# Editing a minibinder against sigma-70 region 2

The target was sigma-70 region 2 from Peptostreptococcaceae.

Target sequence: MNNFKTYEDVENLVVIFFEGDEYEKTQALEEIISSFKPLIVKLMMKYFHRYDEDFMQDGIVELIQRTISYDYKKYHKFSGYIKFYMEHYFRRLYFKQNFEQNISCDELYDTDISQNDIYDYEITSMVENLEEKQCYIIRENVLKNKKLKKVARDMNISYIYAKKIKKRAIENLKKSM

Starting minibinder: SSLKEEIEYGLSEAKKVGPADFQLGFLQEMLDFYKDHLESLEGRNSKLARKKKKNLREAIETVKELMEEVRENN

Predicted complex (target, then binder):
């Protein structure tokens, strides 16, 4: 169903967003977000084949940033501008996911024994410098390939808390590199 | 190949949306994106990493060439 605002309706919202008072700006932004949430859902389904609330929140942040950066006095195609940049935002996320995953797999399955020994030693040493909970999650989830939900259950913590610990562990590993 | 096709597709879509300033802005974002990923591979020397570095360098050159073409036509 095409229950959508016209291009001119959206252009009016953009003008109100930039020129309106505090109340008008807030209302215009909420309407812009509401108008483009279906696009964000469409793109996450196109590239990642699932609904994910983190993708929705990240998509809304990107939409707001692109709205703020839009030069409404110079351009008159806000919907096309948003559709273009949101599409490329998700394409870059897709590229990044495949890029990082392929590198990790190749380095783990390299048949050069001396390279594998050096790589395994460095990773193990970096993991040993993490806090106890961070170390456990990286060893069980990342190195042993156990699902994070299972690791969280074994630790008697929530899956959400386990995700936060993992995020911190990865940040700390990046600092050690 | 794949990265060149991605860049050319993106530029062709950008031409439908805006003028040279818009197109150059998009190309600059692609340039920064590929440069960041090339930098992330610094110090890695596996066969796959070397192949990805080569592909990223070629993509960076493609973006630079297209930016020159957009500038020259305006």
């Amino acid at each position: 169903m095409n229950n959508f605002k016209t291009y001119e309706d959206v252009e009016n919202l953009v003008v109100i967003f930039f020129e309106g008072d505090e109340y008008e700006k807030t209302q215009a932004l909420e309407e812009i977000i509401s108008s483009f949430k279906p696009l964000i859902v469409k793109l996450m389904m196109k590239y990642f084949h699932r609904y994910d609330e983190d993708f929705m929140q990240d998509g809304i942040v990107e939409l707001i940033q692109r709205t703020i950066s839009y030069d409404y006095k110079k351009y008159h195609k806000f919907s096309g501008y948003i559709k273009f940049y949101m599409e490329h935002y998700f394409r870059r996320l897709y590229f990044k996911q495949n890029f990082e995953q392929n590198i990790s797999c190749d380095e783990l399955y390299d048949t050069d024994i001396s390279q594998n020994d050096i790589y395994d030693y460095e990773i193990t040493s970096m993991v040993e410098n993490l806090e106890e909970k961070q170390c456990y999650i990286i060893r069980e989830n990342v190195l042993k390939n156990k699902k994070l939900k299972k690791v969280a259950r074994d630790m008697n913590i929530s899956y959400i808390y386990a995700k936060k610990i993992k995020k911190r562990a990865i940040e700390n590993l990046k600092k050690s590199m | 190949s794949s990265l060149k096709e991605e860049i050319e597709y993106g530029l062709s879509e950008a031409k439908k949306v805006g003028p040279a300033d818009f197109q150059l802005g998009f190309l600059q974002e692609m340039l920064d994106f590929y440069k960041d990923h090339l930098e992330s591979l610094e110090g890695r020397n596996s066969k796959l990493a070397r192949k990805k570095k080569k592909n990223l360098r070629e993509a960076i050159e493609t973006v630079k060439e297209l930016m020159e073409e957009v500038r020259e036509n305006n």

All structures and outcomes described here were computed, not measured.

1. The first step was L3E/K52N. Binder L3, in helix 1, lay against target F95, while binder K52, in helix 3, rested on target F99 and I103 and hydrogen-bonded to the F99 backbone. Computed binding went down, and the starting design remained the reference. E3 still met target F95, but N52 only grazed target I103. Either the charge beside an aromatic ring or the shorter reach of asparagine could have been responsible.

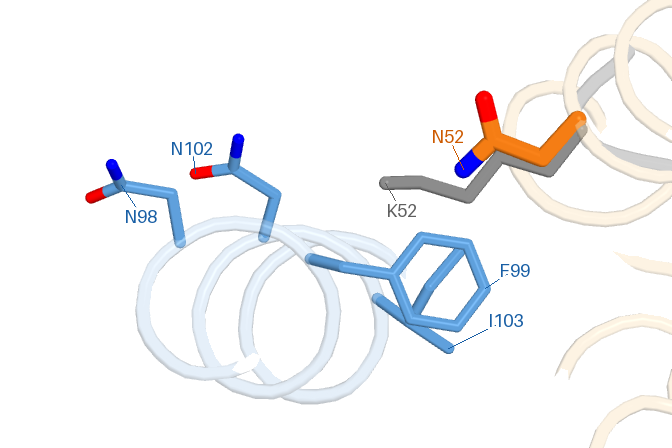
K52N is shown with the old side chain in gray, the new one in orange, and target N98, F99, N102 and I103 in blue. The close-ups each come from a single predicted structure, whose polar contacts are dashed; the discussion ignores those that don't recur across predictions.

2. F22M/F33P replaced two phenylalanines in helix 2. Binder F22 had sat against target Y81, F84 and Y85, and binder F33 against target R92 and F95. Predicted affinity decreased sharply, and both edits were discarded. The binder could no longer be placed reliably. Losing either ring may have mattered, and proline also tends to disrupt a helix.

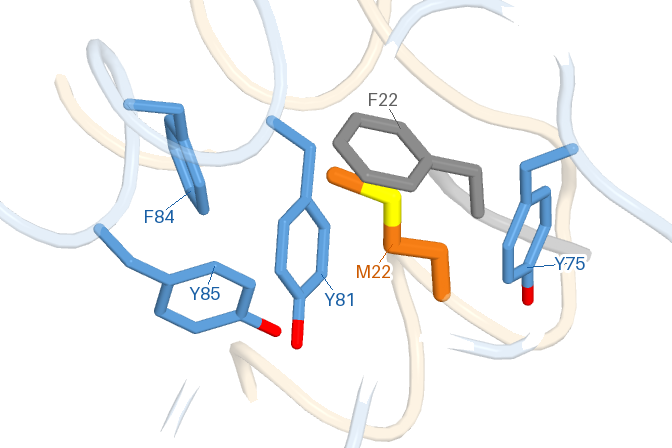
F22M is shown with target Y75, Y81, F84 and Y85.

3. F22E/K52Y changed the binder phenylalanine touching target Y81, F84 and Y85 and the lysine touching target F99 and I103. The pair was expected to hurt and was not kept. Binder Y52 retained those neighbours and added packing and a hydrogen bond with target N102. Binder E22 met target Y75 and Y81 but left F84 and Y85. A carboxylate among aromatic rings was the likelier liability, although the edits were not separated.

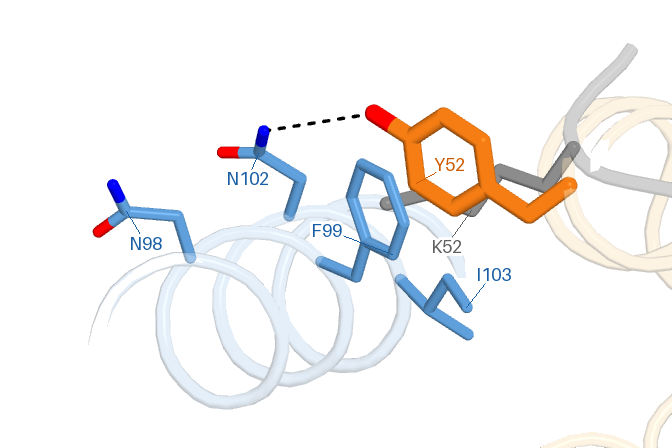
K52Y is shown with target N98, F99, N102 and I103.

4. F33M changed only the helix 2 residue lying against target R92 and F95. Computed binding went down steeply, so the reference stood. No dependable binding arrangement emerged. Methionine is nonpolar, but its flexible chain probably could not replace a flat ring against arginine and phenylalanine.

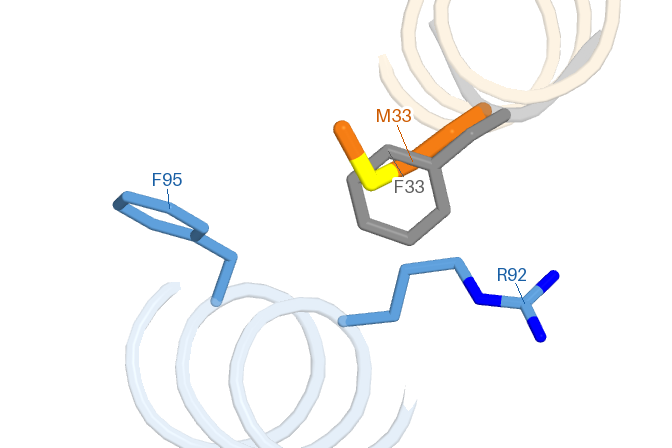
F33M is shown with target R92 and F95.

5. Y9W enlarged a helix 1 residue that leaned on target R91. Predicted affinity increased, and this variant became the reference. Binder W9 covered target H88 as well as R91, suggesting that the broader indole offered a useful surface to both histidine and arginine. The gain came even though binder R44, L48 and K52 stopped packing against target I103.

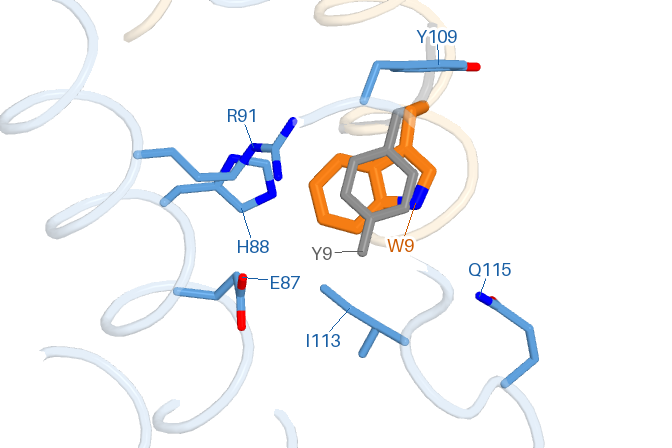
Y9W is shown with target residues including E87, H88 and R91.

6. E6R reversed the charge of a helix 1 residue that formed a salt bridge with target R91. The edit was expected to hurt greatly and was dropped. Binder R6 touched target Y109 but lay close to the positive charge of R91, and binder L3 lost target F95. Exchanging attraction for repulsion was the likely cause, and new contacts from helix 3 did not make up for it.

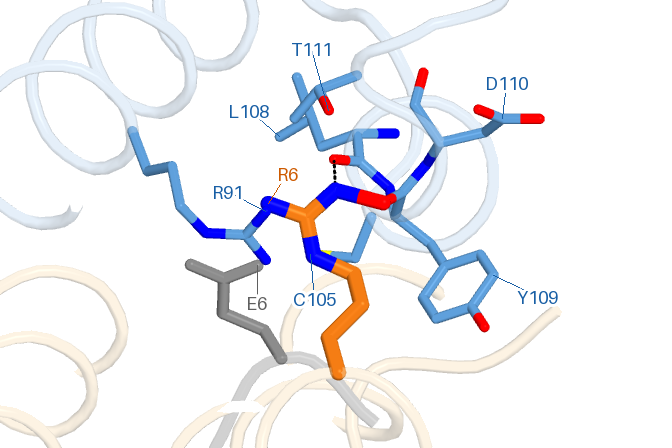
E6R is shown with target residues including R91, Y109 and D110.

7. In F26S, serine replaced the helix 2 ring that rested on target F84 and H88. Computed binding went down by a wide margin, and the phenylalanine stayed. The variant had no trustworthy placement on the target. A small polar side chain presumably left both target rings uncovered.

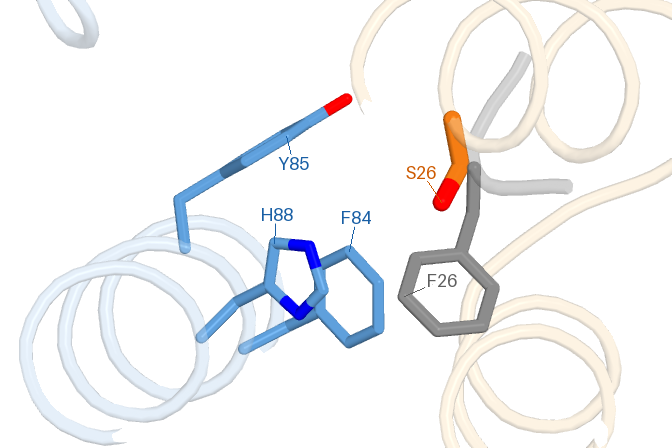
F26S is shown with target F84, Y85 and H88.

8. F22M/G25F altered neighbouring turns of helix 2. In the reference, binder F22 contacted target Y75, Y81, F84 and Y85, while binder G25 just brushed Y85. Predicted affinity decreased severely, and neither edit was retained. How the variant would sit was uncertain. Methionine may have fitted poorly, or a new ring may have crowded the space beside glycine; F22M was never tested alone.

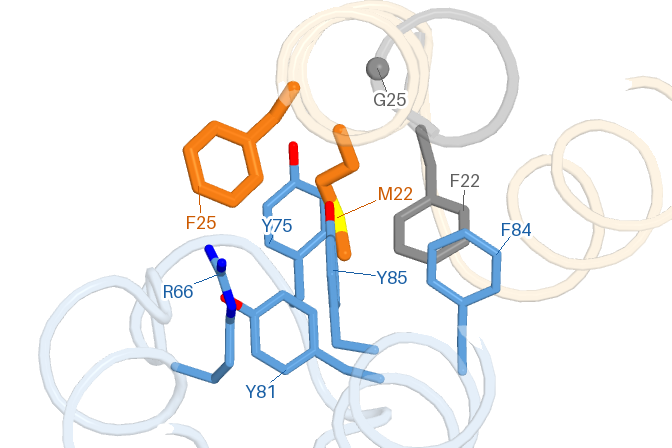
F22M/G25F is shown with target R66, Y75, Y81, F84 and Y85.

9. F26L put leucine at the binder position facing target F84 and H88. It was expected to hurt badly, leaving the reference unchanged. As with serine, no reliable complex was obtained. Hydrophobic character alone thus seemed insufficient here, and the size or flat face of phenylalanine probably mattered.

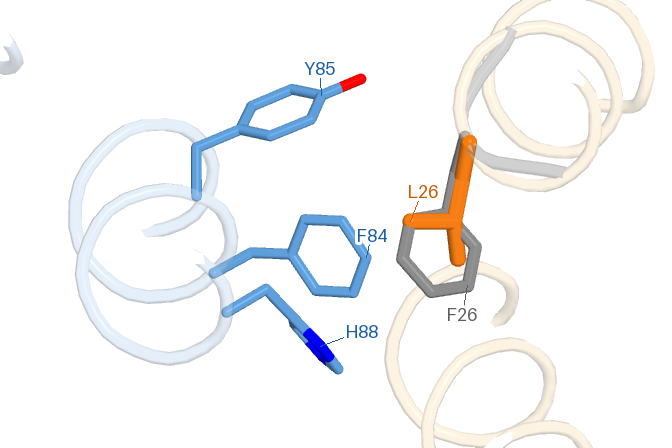
F26L is shown with target F84, Y85 and H88.

10. F33Y added a hydroxyl to the binder ring beside target R92 and F95. Computed binding went down drastically, and the edit was rejected. The model gave no credible placement, so contacts could not explain the loss. Together with the methionine result, it suggested a site that needed a ring but had little tolerance for a longer, polar tip.

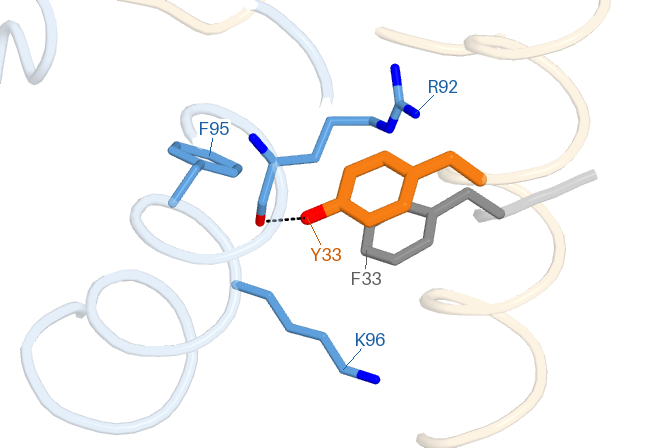
F33Y is shown with target R92, F95 and K96.

11. L3E, this time alone, replaced the helix 1 leucine lying on target F95. Predicted affinity decreased, and leucine was retained. The binder shifted, and E3 made no consistent contact. Binder F33 and H37 also lost target F95, and binder K52 lost its hydrogen bond to the target F99 backbone. A nonpolar residue at position 3 probably helped hold the binder around F95.

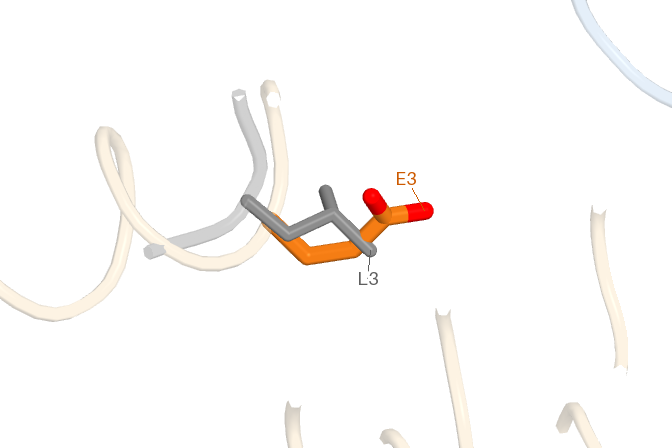
L3E is shown with no target residue near enough to be drawn.

12. A14R placed a long, charged side chain in helix 1 where alanine had touched target F84. Computed binding went down heavily, so alanine stayed. The binder's position became uncertain. Binder E13, V17, F22 and F26 also gathered around that target ring, and there was probably too little room for arginine.

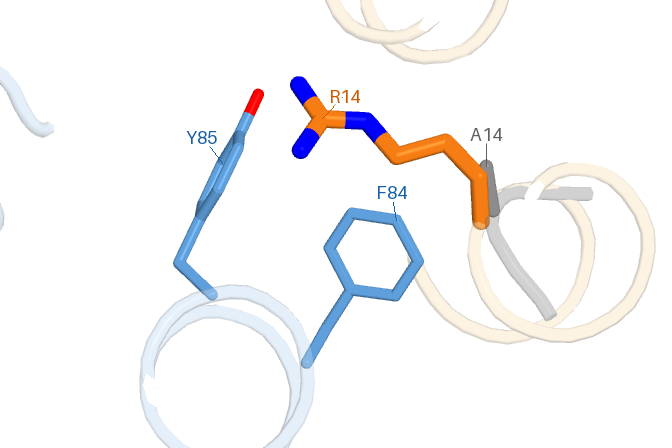
A14R is shown with target F84 and Y85.

13. H37L exchanged the helix 2 histidine that lay against target F95 and F99. The edit was expected to help and was carried into the reference alongside Y9W. Binder L37 touched the same rings, while binder R44 and K52 regained target I103. Leucine likely suited this nonpolar patch better than an imidazole, whose nitrogens favor hydrogen-bonding partners.

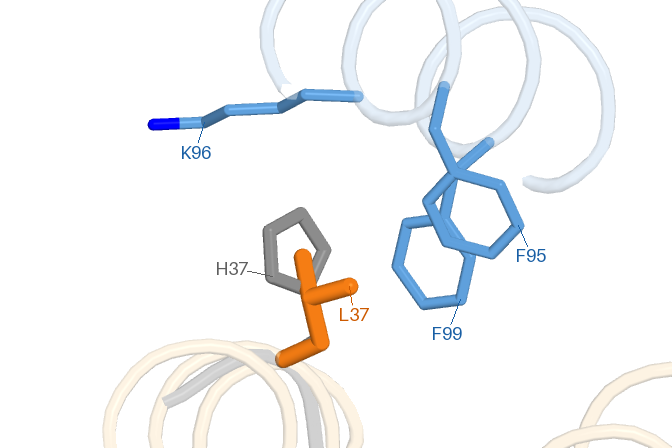
H37L is shown with target F95, K96 and F99.

14. K52Y/L56F introduced aromatic residues into helix 3, where binder K52 had touched target F99 and I103 and binder L56 had touched F99. Computed binding went up, and both edits joined the reference. Binder Y52 added packing and a hydrogen bond with target N102, as in step 3, while binder F56 spanned target F95 and F99. Fuller coverage of this patch plausibly explained the gain, but neither edit could be credited separately.

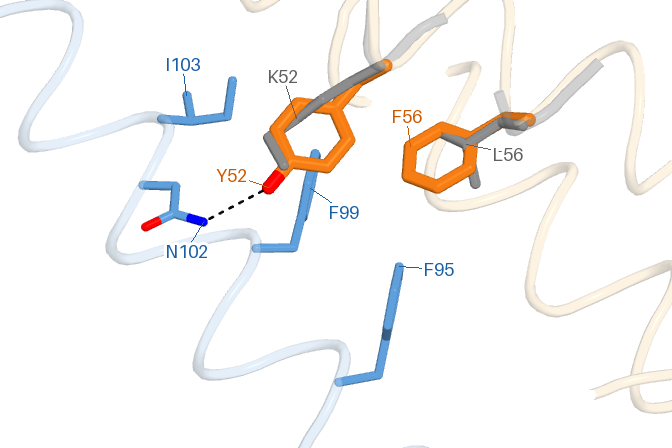
K52Y/L56F is shown with target F95, F99, N102 and I103.

15. L41A/L48F shrank one binder leucine and enlarged another. L41, in helix 2, had rested on target F99 and I103, and L48, in helix 3, on target N102 and D106. Predicted affinity decreased, and the pair was set aside. Binder A41 scarcely reached target F99, whereas F48 kept its neighbours and gained a hydrogen bond involving backbone with target D106. Lost nonpolar packing at position 41 may have outweighed that gain, though F48 could also have contributed to the decline.

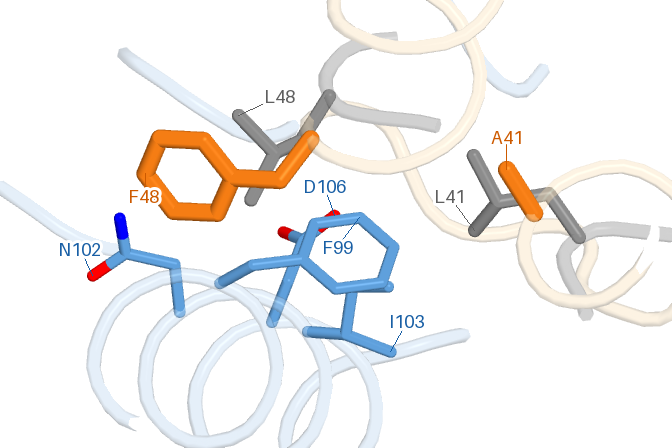
L41A/L48F is shown with target F99, N102, I103 and D106.

16. R44G removed a binder loop side chain that lay against target I103 and E107 and formed a salt bridge with E107. Computed binding was essentially unchanged, and the reference kept arginine. G44 made no persistent contact. The salt bridge apparently added little, perhaps because water competed for these charges at the edge of the interface.

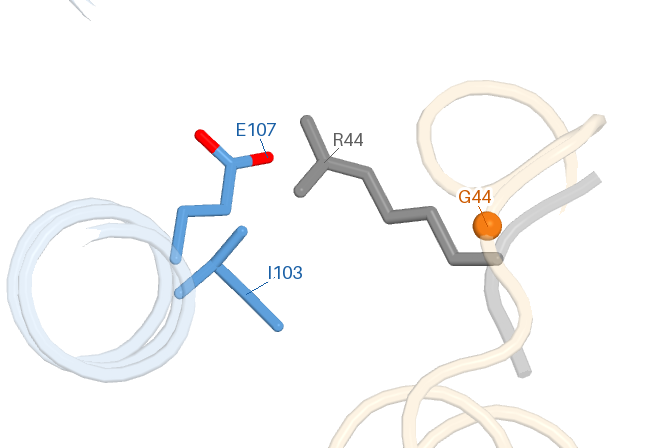
R44G is shown with target I103 and E107.

17. F22L/E29D trimmed two helix 2 residues. Binder F22 had contacted target Y81, F84 and Y85, and binder E29 had formed salt bridges with target R66 and R92. Predicted affinity stayed about level, and the pair was not adopted. Binder L22 lost target Y81 but kept F84 and Y85, gaining a hydrogen bond involving backbone with the latter. Binder D29 preserved the salt bridges, and binder M30 now touched target R92. Retaining the main packing and the charge seemed sufficient in this combination.

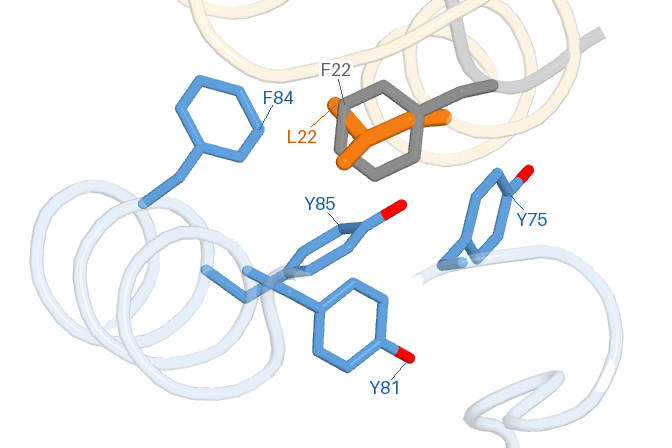
F22L is shown with target Y75, Y81, F84 and Y85.

18. L3I changed the branching of the helix 1 side chain touching target F95. It was expected to make little difference, and the reference was left as it was. Binder I3 still lay on target F95. Set beside L3E, this suggested that nonpolar character mattered more here than exact shape.

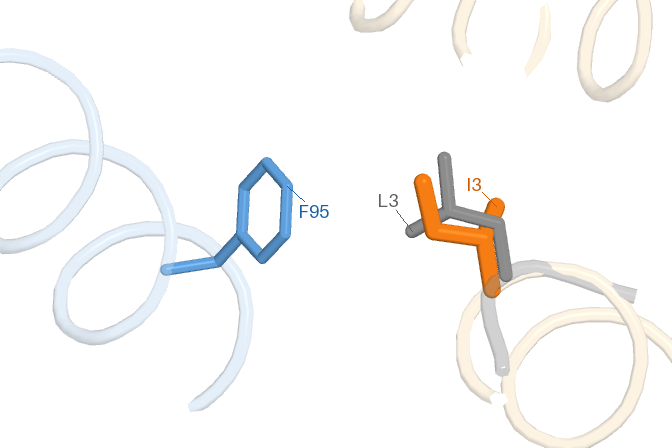
L3I is shown with target F95.

The best design was the reference established in step 14, carrying Y9W/H37L/K52Y/L56F. Its computed binding was far stronger than that of the starting design, and its interface was modelled with confidence.

Final sequence: SSLKEEIEWGLSEAKKVGPADFQLGFLQEMLDFYKDLLESLEGRNSKLARKYKKNFREAIETVKELMEEVRENN

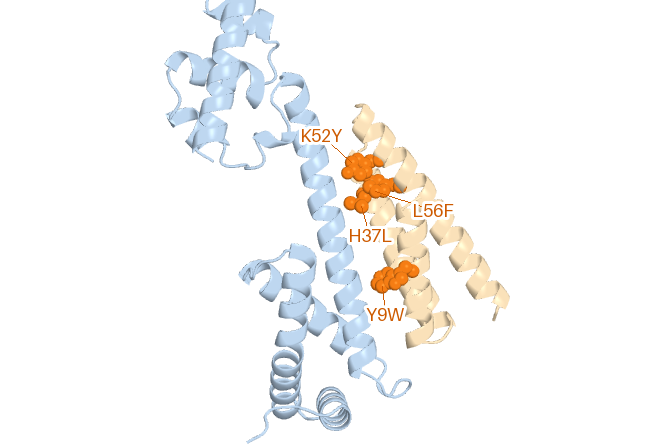
The whole final complex is shown with the target in pale blue, the binder in pale orange and the side chains that differ from the start as orange spheres.

The predictions favored a binder that covered the target's aromatic residues with well-fitted nonpolar side chains. Binder F26, against target F84 and H88, and binder F33, against target R92 and F95, tolerated none of the replacements tried. Beside target F84, alanine was much preferred to arginine at binder position 14. Position 22 accepted leucine when paired with E29D, whereas every variant with methionine or glutamate there lost predicted affinity, always alongside another edit.

Around target F95 and F99, the predictions favored leucine or isoleucine at binder position 3, leucine at 37, and the pair Y52 and F56, with the tyrosine also hydrogen-bonding to target N102. Keeping binder L41 and L48 was preferable to changing them together. Target H88 and R91 were best served by tryptophan at binder position 9, with an acidic residue at 6 to pair with R91. An acid at binder position 29 met target R66 and R92 throughout the comparison of glutamate with aspartate, while the loop salt bridge to target E107 appeared dispensable. The changes to avoid were a positive charge facing target R91, a carboxylate at binder position 3, a long charged side chain at 14, and replacement of either phenylalanine at 26 or 33.